# Mutating a nanobody against a Tail E family protein

How do you grip a surface that offers so few charged handles? This site on the Tail E family protein from [Enterobacter] lignolyticus combines helices rich in small and aliphatic residues with a loop bearing serine and methionine. A binder has to fit the nonpolar parts while compensating any polar groups it buries. Every structure and binding verdict here comes from computation rather than experiment.

Target: MTTYTDDVVTLDKPLKRGEQQIETITLLKPTAGTLRGVSLASVANAEVDALIKVLPRMTSPSLTEQEVAALELPDLVALAGKVVGFLSPMSAS

Starting nanobody: QVQLQESGGGLVQAGGSLRLTCALSERLSLLWELGWFRQPPGKEREFVASLILLGDVTHYTDSVKGRFTISRDNAENTLYLQMNSLKTEDTAVYYCAARNGNDAILGGGTVYWGQGTQVTVSS

Structure prediction before any mutation:
Amino acid sequence: MTTYTDDVVTLDKPLKRGEQQIETITLLKPTAGTLRGVSLASVANAEVDALIKVLPRMTSPSLTEQEVAALELPDLVALAGKVVGFLSPMSAS
Amino acid sequence: QVQLQESGGGLVQAGGSLRLTCALSERLSLLWELGWFRQPPGKEREFVASLILLGDVTHYTDSVKGRFTISRDNAENTLYLQMNSLKTEDTAVYYCAARNGNDAILGGGTVYWGQGTQVTVSS
């Protein structure tokens, strides 16, 4: 059973790609490879540098690092919460 | 350390609603995760719902999706569980839980538990 709405963020400020806009971002479940080269502790702390590196690897459509760096802060916070949620054992217990 | 106290449990007929409240003894930073667990009679404690303070990201076990809503009130330092369309299988002691996300990932996560509140759903 696939539940797309649980892993979807609707952006307050859509991203522009030419004449198209990205309004929603789907978070993909990360693997260890998704975090390669990035400290697990940095991701767990929602450090912005870590988010800029990992979000491109776990979003659909795939965001660029430049697009992540340009997000309004409320949108970055919403995405960060989803990322941290994949690391949380509370929902997995 | 943080202390949690549940309230709002009781006896309700199937199809009814209850709202559980968990009072937190202190404000927690955004890296904390809050949740509700339940222990049905004769069974092990099981996950119900969680809320990550960063971004208010929620998760639910499949059996409660669409019926239960986890939420919080930052000003009151309170976590809620709104339970609608209750079924007899929802009968359990419900526990509020809190965990620092940093501690869990760095190999030291302590889950702080409330004392529990009884929810009984009769047919």

Numbering is sequential along each chain, without an antibody scheme. Mutations are always in the binder, and each variant is compared with the baseline, the best design so far.

## p.Glu33Gln/p.Ser50Glu

Glu33 (CDR1) and Ser50 (CDR2) both rest against target Met90. Our model suggests that this pair leaves recognition about the same, so the baseline stands. Gln33 hydrogen-bonds to the backbone of target Ser88, and Glu50 to that of Met90, perhaps only repaying the cost of shedding water.

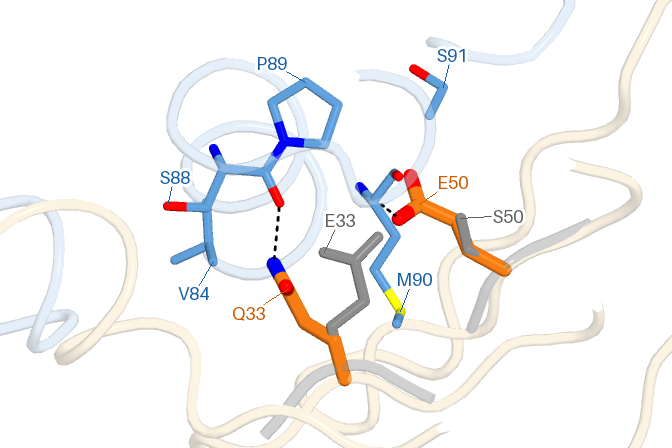
p.Glu33Gln/p.Ser50Glu near target Ser88 and Met90, with old side chains gray, new ones orange and target residues blue. The close-ups each come from a single predicted structure, whose polar contacts are dashed; the description keeps to bonds found in a majority of the models.

## p.Gly35Ser/p.Leu54Asp

Gly35 (CDR1) grazes target Met90, while Leu54 (CDR2) lies on helical Val77, Ala80 and Gly81. The computed verdict is strongly destabilizing for binding. No reliable pose emerges. A carboxylate probably suits that nonpolar patch poorly, though Ser35 may contribute.

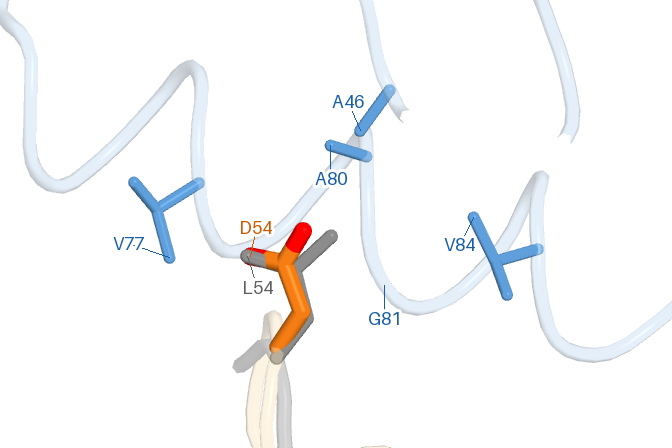
p.Leu54Asp laid onto the baseline pose, beside target Val77, Ala80 and Gly81.

## p.Leu54Met/p.Ile105Thr

Leu54 covers that same patch, and Ile105 (CDR3) meets target Leu40, Ala44 and Leu87. With these mutations, the target is predicted to find an essentially unchanged partner, and the baseline stays. The pose shifts: Met54 contacts target Ala46, Ala80 and Gly81, while Thr105 disengages. New packing by binder His59 and Leu106 may compensate.

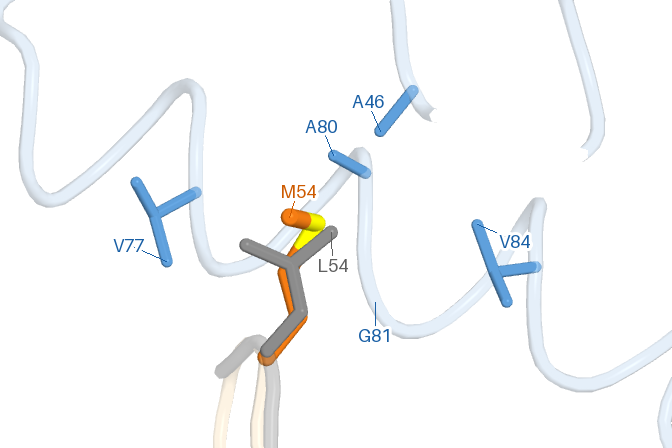
p.Leu54Met beside target Ala46, Ala80 and Gly81.

## p.Leu54Ser

Here only Leu54 changes, over target Val77, Ala80 and Gly81. Bearing serine, the binder is predicted to bind far less strongly and has no dependable pose. This isolates the position, and suggests that the target's small residues need a sizeable hydrophobic partner.

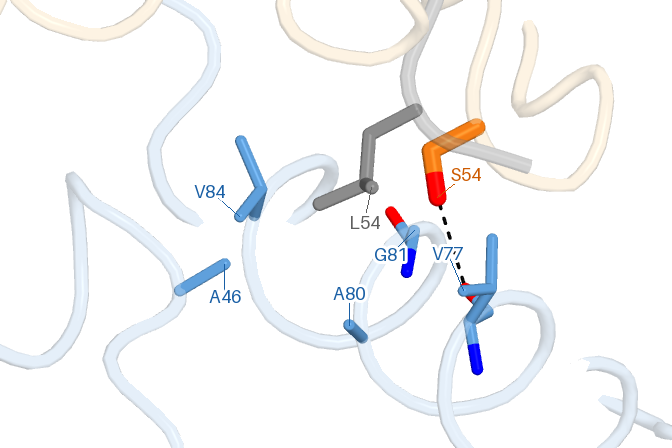
p.Leu54Ser beside target Val77, Ala80 and Gly81.

## p.Glu33Gln/p.Asn102Asp

Glu33 touches target Met90, and Asn102 (CDR3) hydrogen-bonds to target Asn45. This pair is predicted to bind more tightly and becomes the baseline. Gln33 bonds to the backbone of target Ser88 and Met90, while Asp102 only brushes Asn45. Glutamine can donate hydrogen bonds where glutamate cannot, but it appeared earlier without a net gain, so the credit stays with the pair.

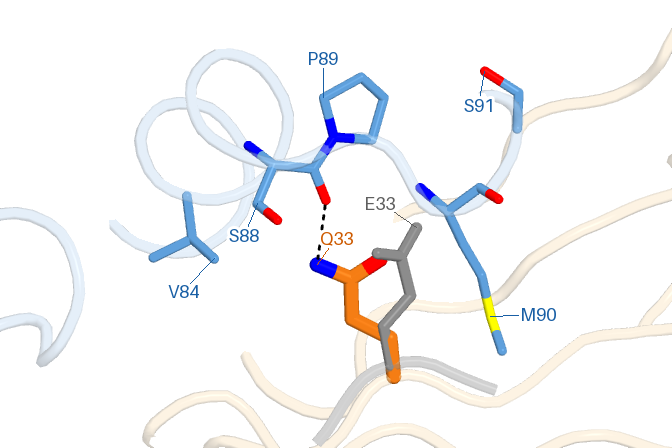
p.Glu33Gln beside target Ser88, Pro89 and Met90.

## p.Gln33Ser/p.His59Phe/p.Arg99Phe

Gln33 bonds to the target loop's backbone, and His59 (CDR2) skims target Ser91. Arg99 (CDR3) bonds to target Ser88 and Ser93 and leans on Met90. The variant's predicted affinity falls sharply, leaving no trustworthy pose. Removing two long hydrogen-bond donors is a plausible cause, although the three mutations cannot be separated.

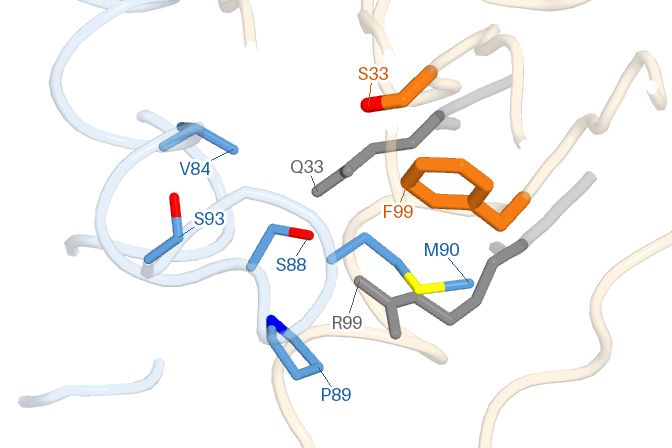
p.Arg99Phe and p.Gln33Ser near target Ser88, Met90 and Ser93.

## p.Gly101Trp/p.Asp102Val

In CDR3, Gly101 has no consistent contact and Asp102 brushes target Asn45. Our model suggests that these mutations hinder recognition. Trp101 reaches target Ala44 and Val84, and Val102 packs against Asn45, but the pose moves and binder Gln33 and Arg99 lose some loop hydrogen bonds. The indole may be too bulky.

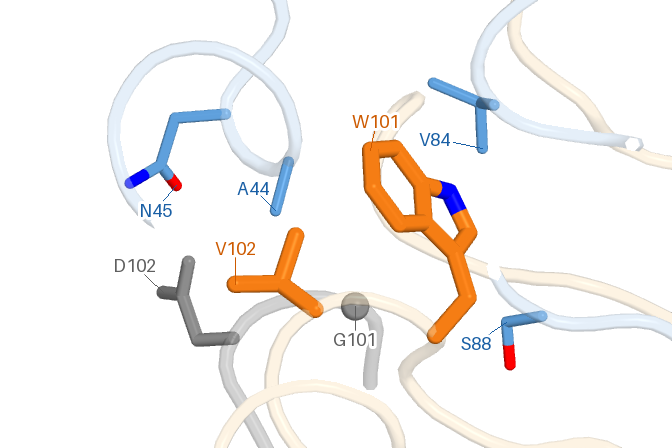
p.Gly101Trp/p.Asp102Val beside target Ala44, Asn45 and Val84.

## p.Ser50Glu/p.Val57Thr/p.Asp102Val

Ser50 touches target Met90, Val57 (CDR2) sits on Gly81 and Lys82, and Asp102 still grazes Asn45. The computed verdict is stabilizing for binding, and all three carry forward. Glu50 bonds to the target's Met90 backbone, Thr57 keeps Lys82, and Val102 covers Ala44 and Asn45. Better contact at both loop and helix may explain the joint gain.

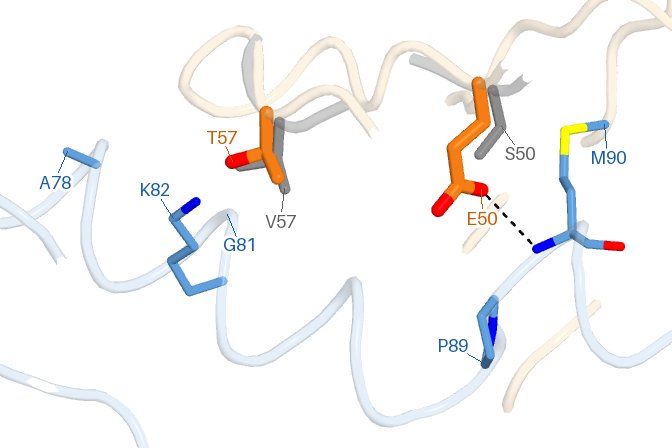
p.Val57Thr and p.Ser50Glu near target Gly81, Lys82 and Met90.

## p.Leu34Asn/p.Gly55Ser

Leu34 (CDR1) has only a glancing contact with target Met90, as does Gly55 (CDR2) with Val77 and Ala78. With both replaced, the target should find a much looser predicted partner, with no convincing pose. Such faint contacts explain little. Position 34 usually faces the nanobody core and glycine permits tight turns, so the cause could be structural.

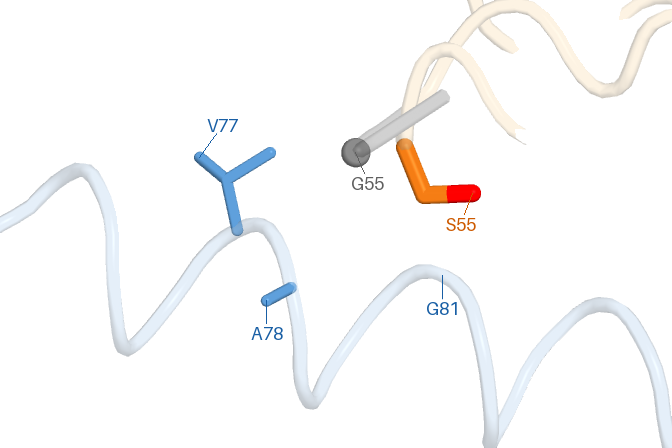
p.Gly55Ser beside target Val77, Ala78 and Gly81.

## p.Gly101Ile

Gly101 still makes no lasting target contact. Bearing isoleucine, the binder is predicted to bind more strongly, giving a new baseline. Ile101 settles on target Val84, which binder Leu54 relinquishes. As the sole mutation it earns the credit, probably because its compact, branched side chain adds hydrophobic contact without crowding.

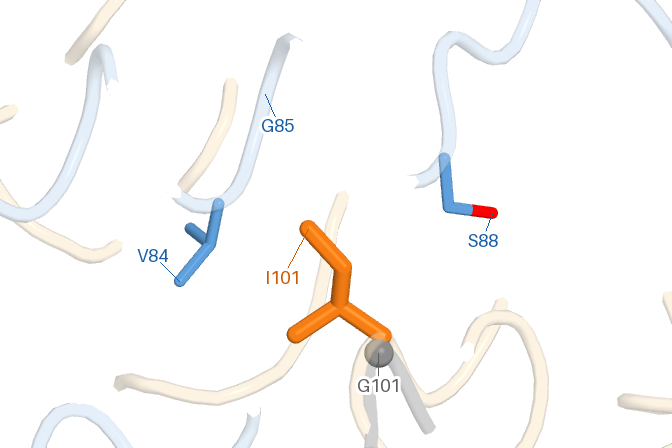
p.Gly101Ile beside target Val84, Gly85 and Ser88.

## p.Gly55Tyr/p.Ala98Phe

Gly55 skims target Val77 and Ala78, and Ala98 (CDR3) skims Met90. Binding is predicted to be far looser, and the pose is unresolved. Either aromatic ring might crowd the interface or distort the binder, but the contacts cannot say which.

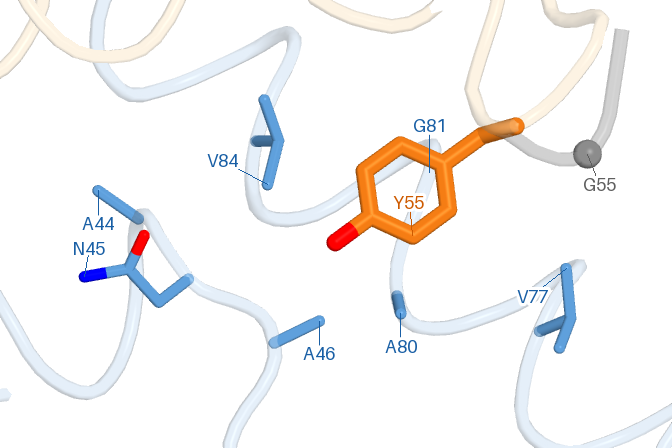
p.Gly55Tyr near target Val77, Ala80 and Gly81.

## p.Leu54Val/p.Val102Ile

Leu54 covers target Val77, Ala80 and Gly81, while Val102 covers Ala44 and Asn45. The variant's predicted affinity drops steeply, with no reliable pose. Valine may lack the reach of leucine or methionine at position 54, though the larger Ile102 could also interfere.

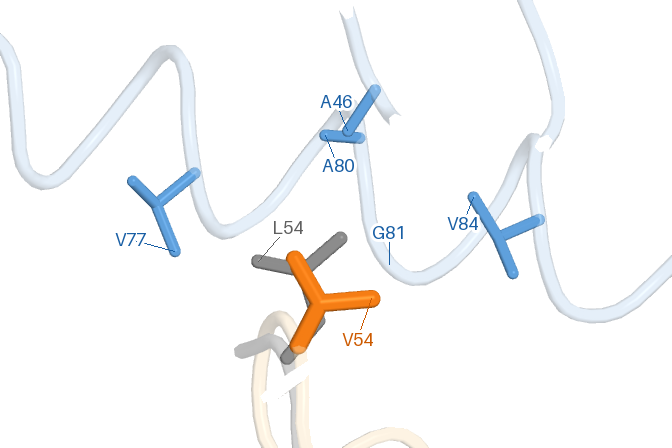
p.Leu54Val beside target Val77, Ala80 and Gly81.

## p.Gln33Ser/p.Ile105Phe

Gln33 bonds to the target's Ser88 backbone and touches Met90, while Ile105 meets Leu40, Ala44 and Leu87. Our model suggests that this pair hinders recognition. Ser33 loses the hydrogen bond, presumably being too short. Phe105 keeps isoleucine's partners, but binder Leu106 leaves target Leu40 and Ala41, so either change could matter.

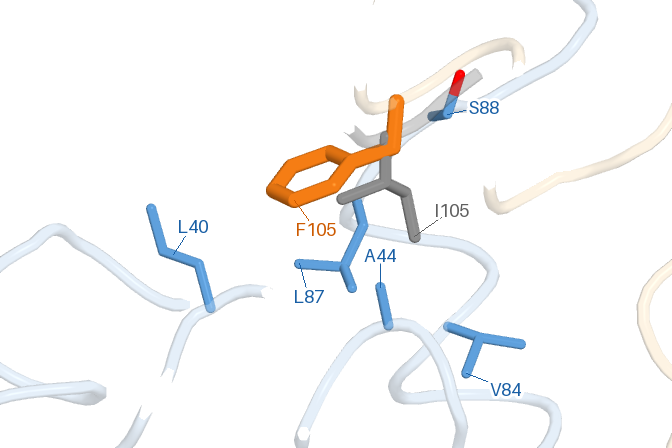
p.Ile105Phe beside target Leu40, Ala44 and Leu87.

## p.Gln33Glu/p.Glu50Ser/p.Ile101Trp

Gln33 and Glu50 bond to the target backbone at Ser88 and Met90, respectively, and Ile101 rests on Val84. The computed verdict is strongly destabilizing for binding. Both hydrogen bonds vanish. Trp101 contacts target Ala44 and Val84, while binder Leu31 and Leu106 lose contacts. Weaker loop anchoring and excess bulk may combine here.

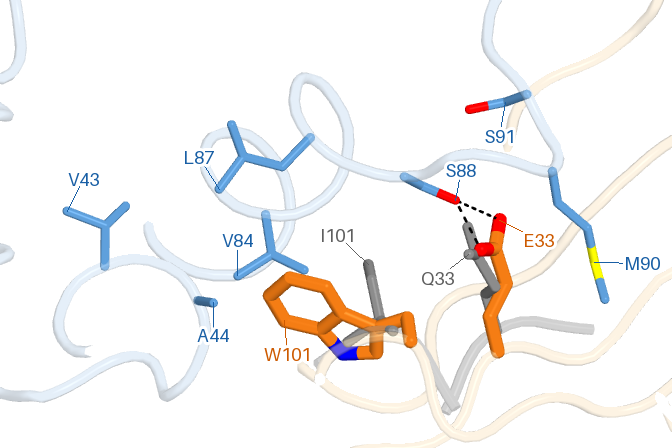
p.Ile101Trp and p.Gln33Glu near target Ala44, Val84, Ser88 and Met90.

## p.Ile101Leu/p.Ile105Leu

Ile101 touches target Val84, and Ile105 touches Leu40, Ala44 and Leu87. Given both leucines, the target is predicted to find a far looser partner. Leu101 keeps Val84, but Leu105 loses Ala44, and neighboring binder residues Val102 and Leu106 shed contacts too. Since these side chains are isomers, branching probably matters to how CDR3 sits.

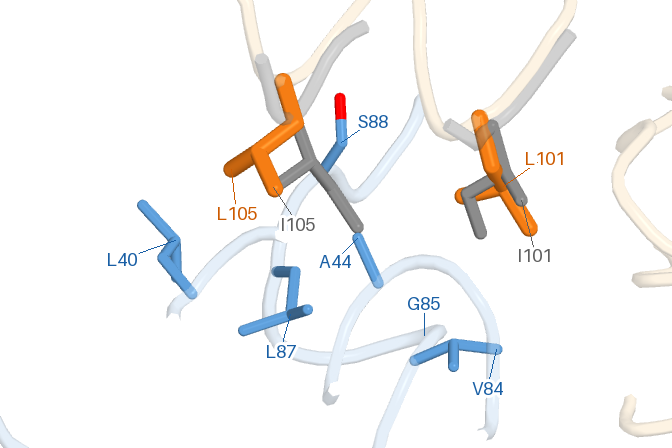
p.Ile105Leu and p.Ile101Leu near target Leu40, Ala44, Val84 and Leu87.

## p.Leu31Met/p.Thr58Leu

Leu31 (CDR1) lies against target Asn45, and Thr58 (CDR2) makes no regular contact. Bearing both mutations, the binder is predicted to bind more strongly and becomes the baseline. Met31 keeps Asn45, Leu58 stays off the target, and binder Leu54 regains target Val84. These small differences do not clearly explain the gain.

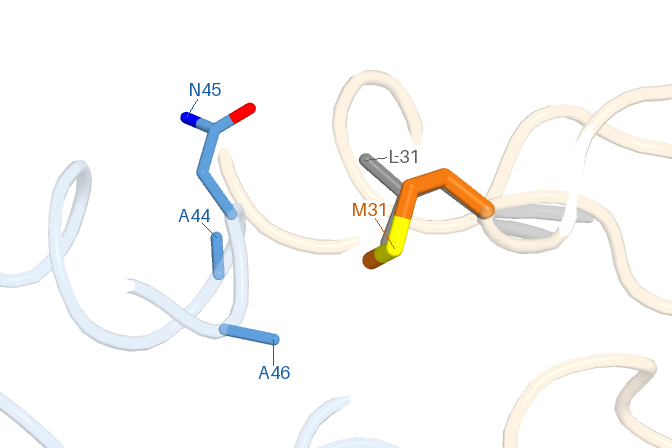
p.Leu31Met beside target Ala44, Asn45 and Ala46.

## p.Ile52Lys/p.Arg99Gln

Ile52 (CDR2) lightly touches target Gly81, Val84 and Gly85, while Arg99 bonds to Ser88 and packs against Met90. This pair is predicted to bind much more loosely. Lys52 lies across target Val84 and Gly85 and bonds to Ser88, but Gln99 merely grazes Met90. The new bonds may not offset losing arginine or placing a charge near nonpolar surface.

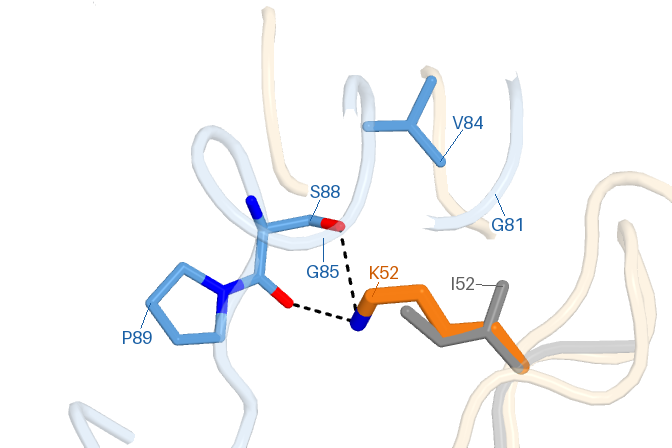
p.Ile52Lys beside target Val84, Gly85 and Ser88.

## p.Met31Asn/p.Glu50Ser

Met31 touches target Asn45, and Glu50 bonds to the Met90 backbone. The variant's predicted affinity is roughly maintained, so the baseline stays. Asn31 disengages and Ser50 only skims target Met90. Binder Gln33 and Phe47 also lose loop contacts, but Phe37 and Trp113 reach target Ala92, perhaps compensating.

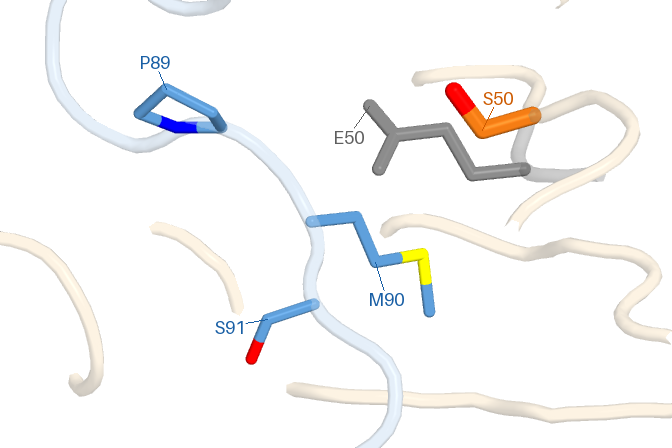
p.Glu50Ser beside target Pro89, Met90 and Ser91.

## The resulting design

The best design carries p.Leu31Met/p.Glu33Gln/p.Ser50Glu/p.Val57Thr/p.Thr58Leu/p.Gly101Ile/p.Asn102Val. It is predicted to bind far better than the starting nanobody, with a confidently modelled interface.

Final sequence: QVQLQESGGGLVQAGGSLRLTCALSERLSLMWQLGWFRQPPGKEREFVAELILLGDTLHYTDSVKGRFTISRDNAENTLYLQMNSLKTEDTAVYYCAARNIVDAILGGGTVYWGQGTQVTVSS

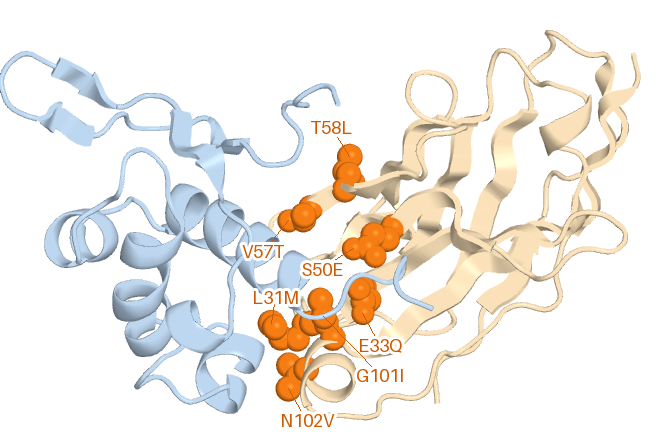
The final complex, with the target pale blue, the binder pale orange and mutated side chains as orange spheres.

## What the predictions favor

On the target's helices, the predictions favor aliphatic side chains of the proper reach and shape. Binder Leu54 covers target Val77, Ala80, Gly81 and Val84, and Ile101 adds contact with Val84. These two positions have the only direct evidence from single mutations. Binder Val102, Ile105 and Leu106 together cover target Leu40, Ala41, Ala44, Asn45 and Leu87.

At the target's loop, they favor packing around Met90 combined with hydrogen bonding. Binder framework residues Phe37 and Phe47 supply aromatic contact, while the long donors Gln33 and Arg99 engage target Ser88. Binder Glu50 and Met31 look more negotiable, since replacing them together changes little.

Avoid serine at binder position 54, and be wary of other short residues there. Variants that put tryptophan at 101, swap both CDR3 isoleucines for leucine, shorten Gln33, or replace Gly55 or Arg99 also have weaker predicted binding, although each involves more than one mutation.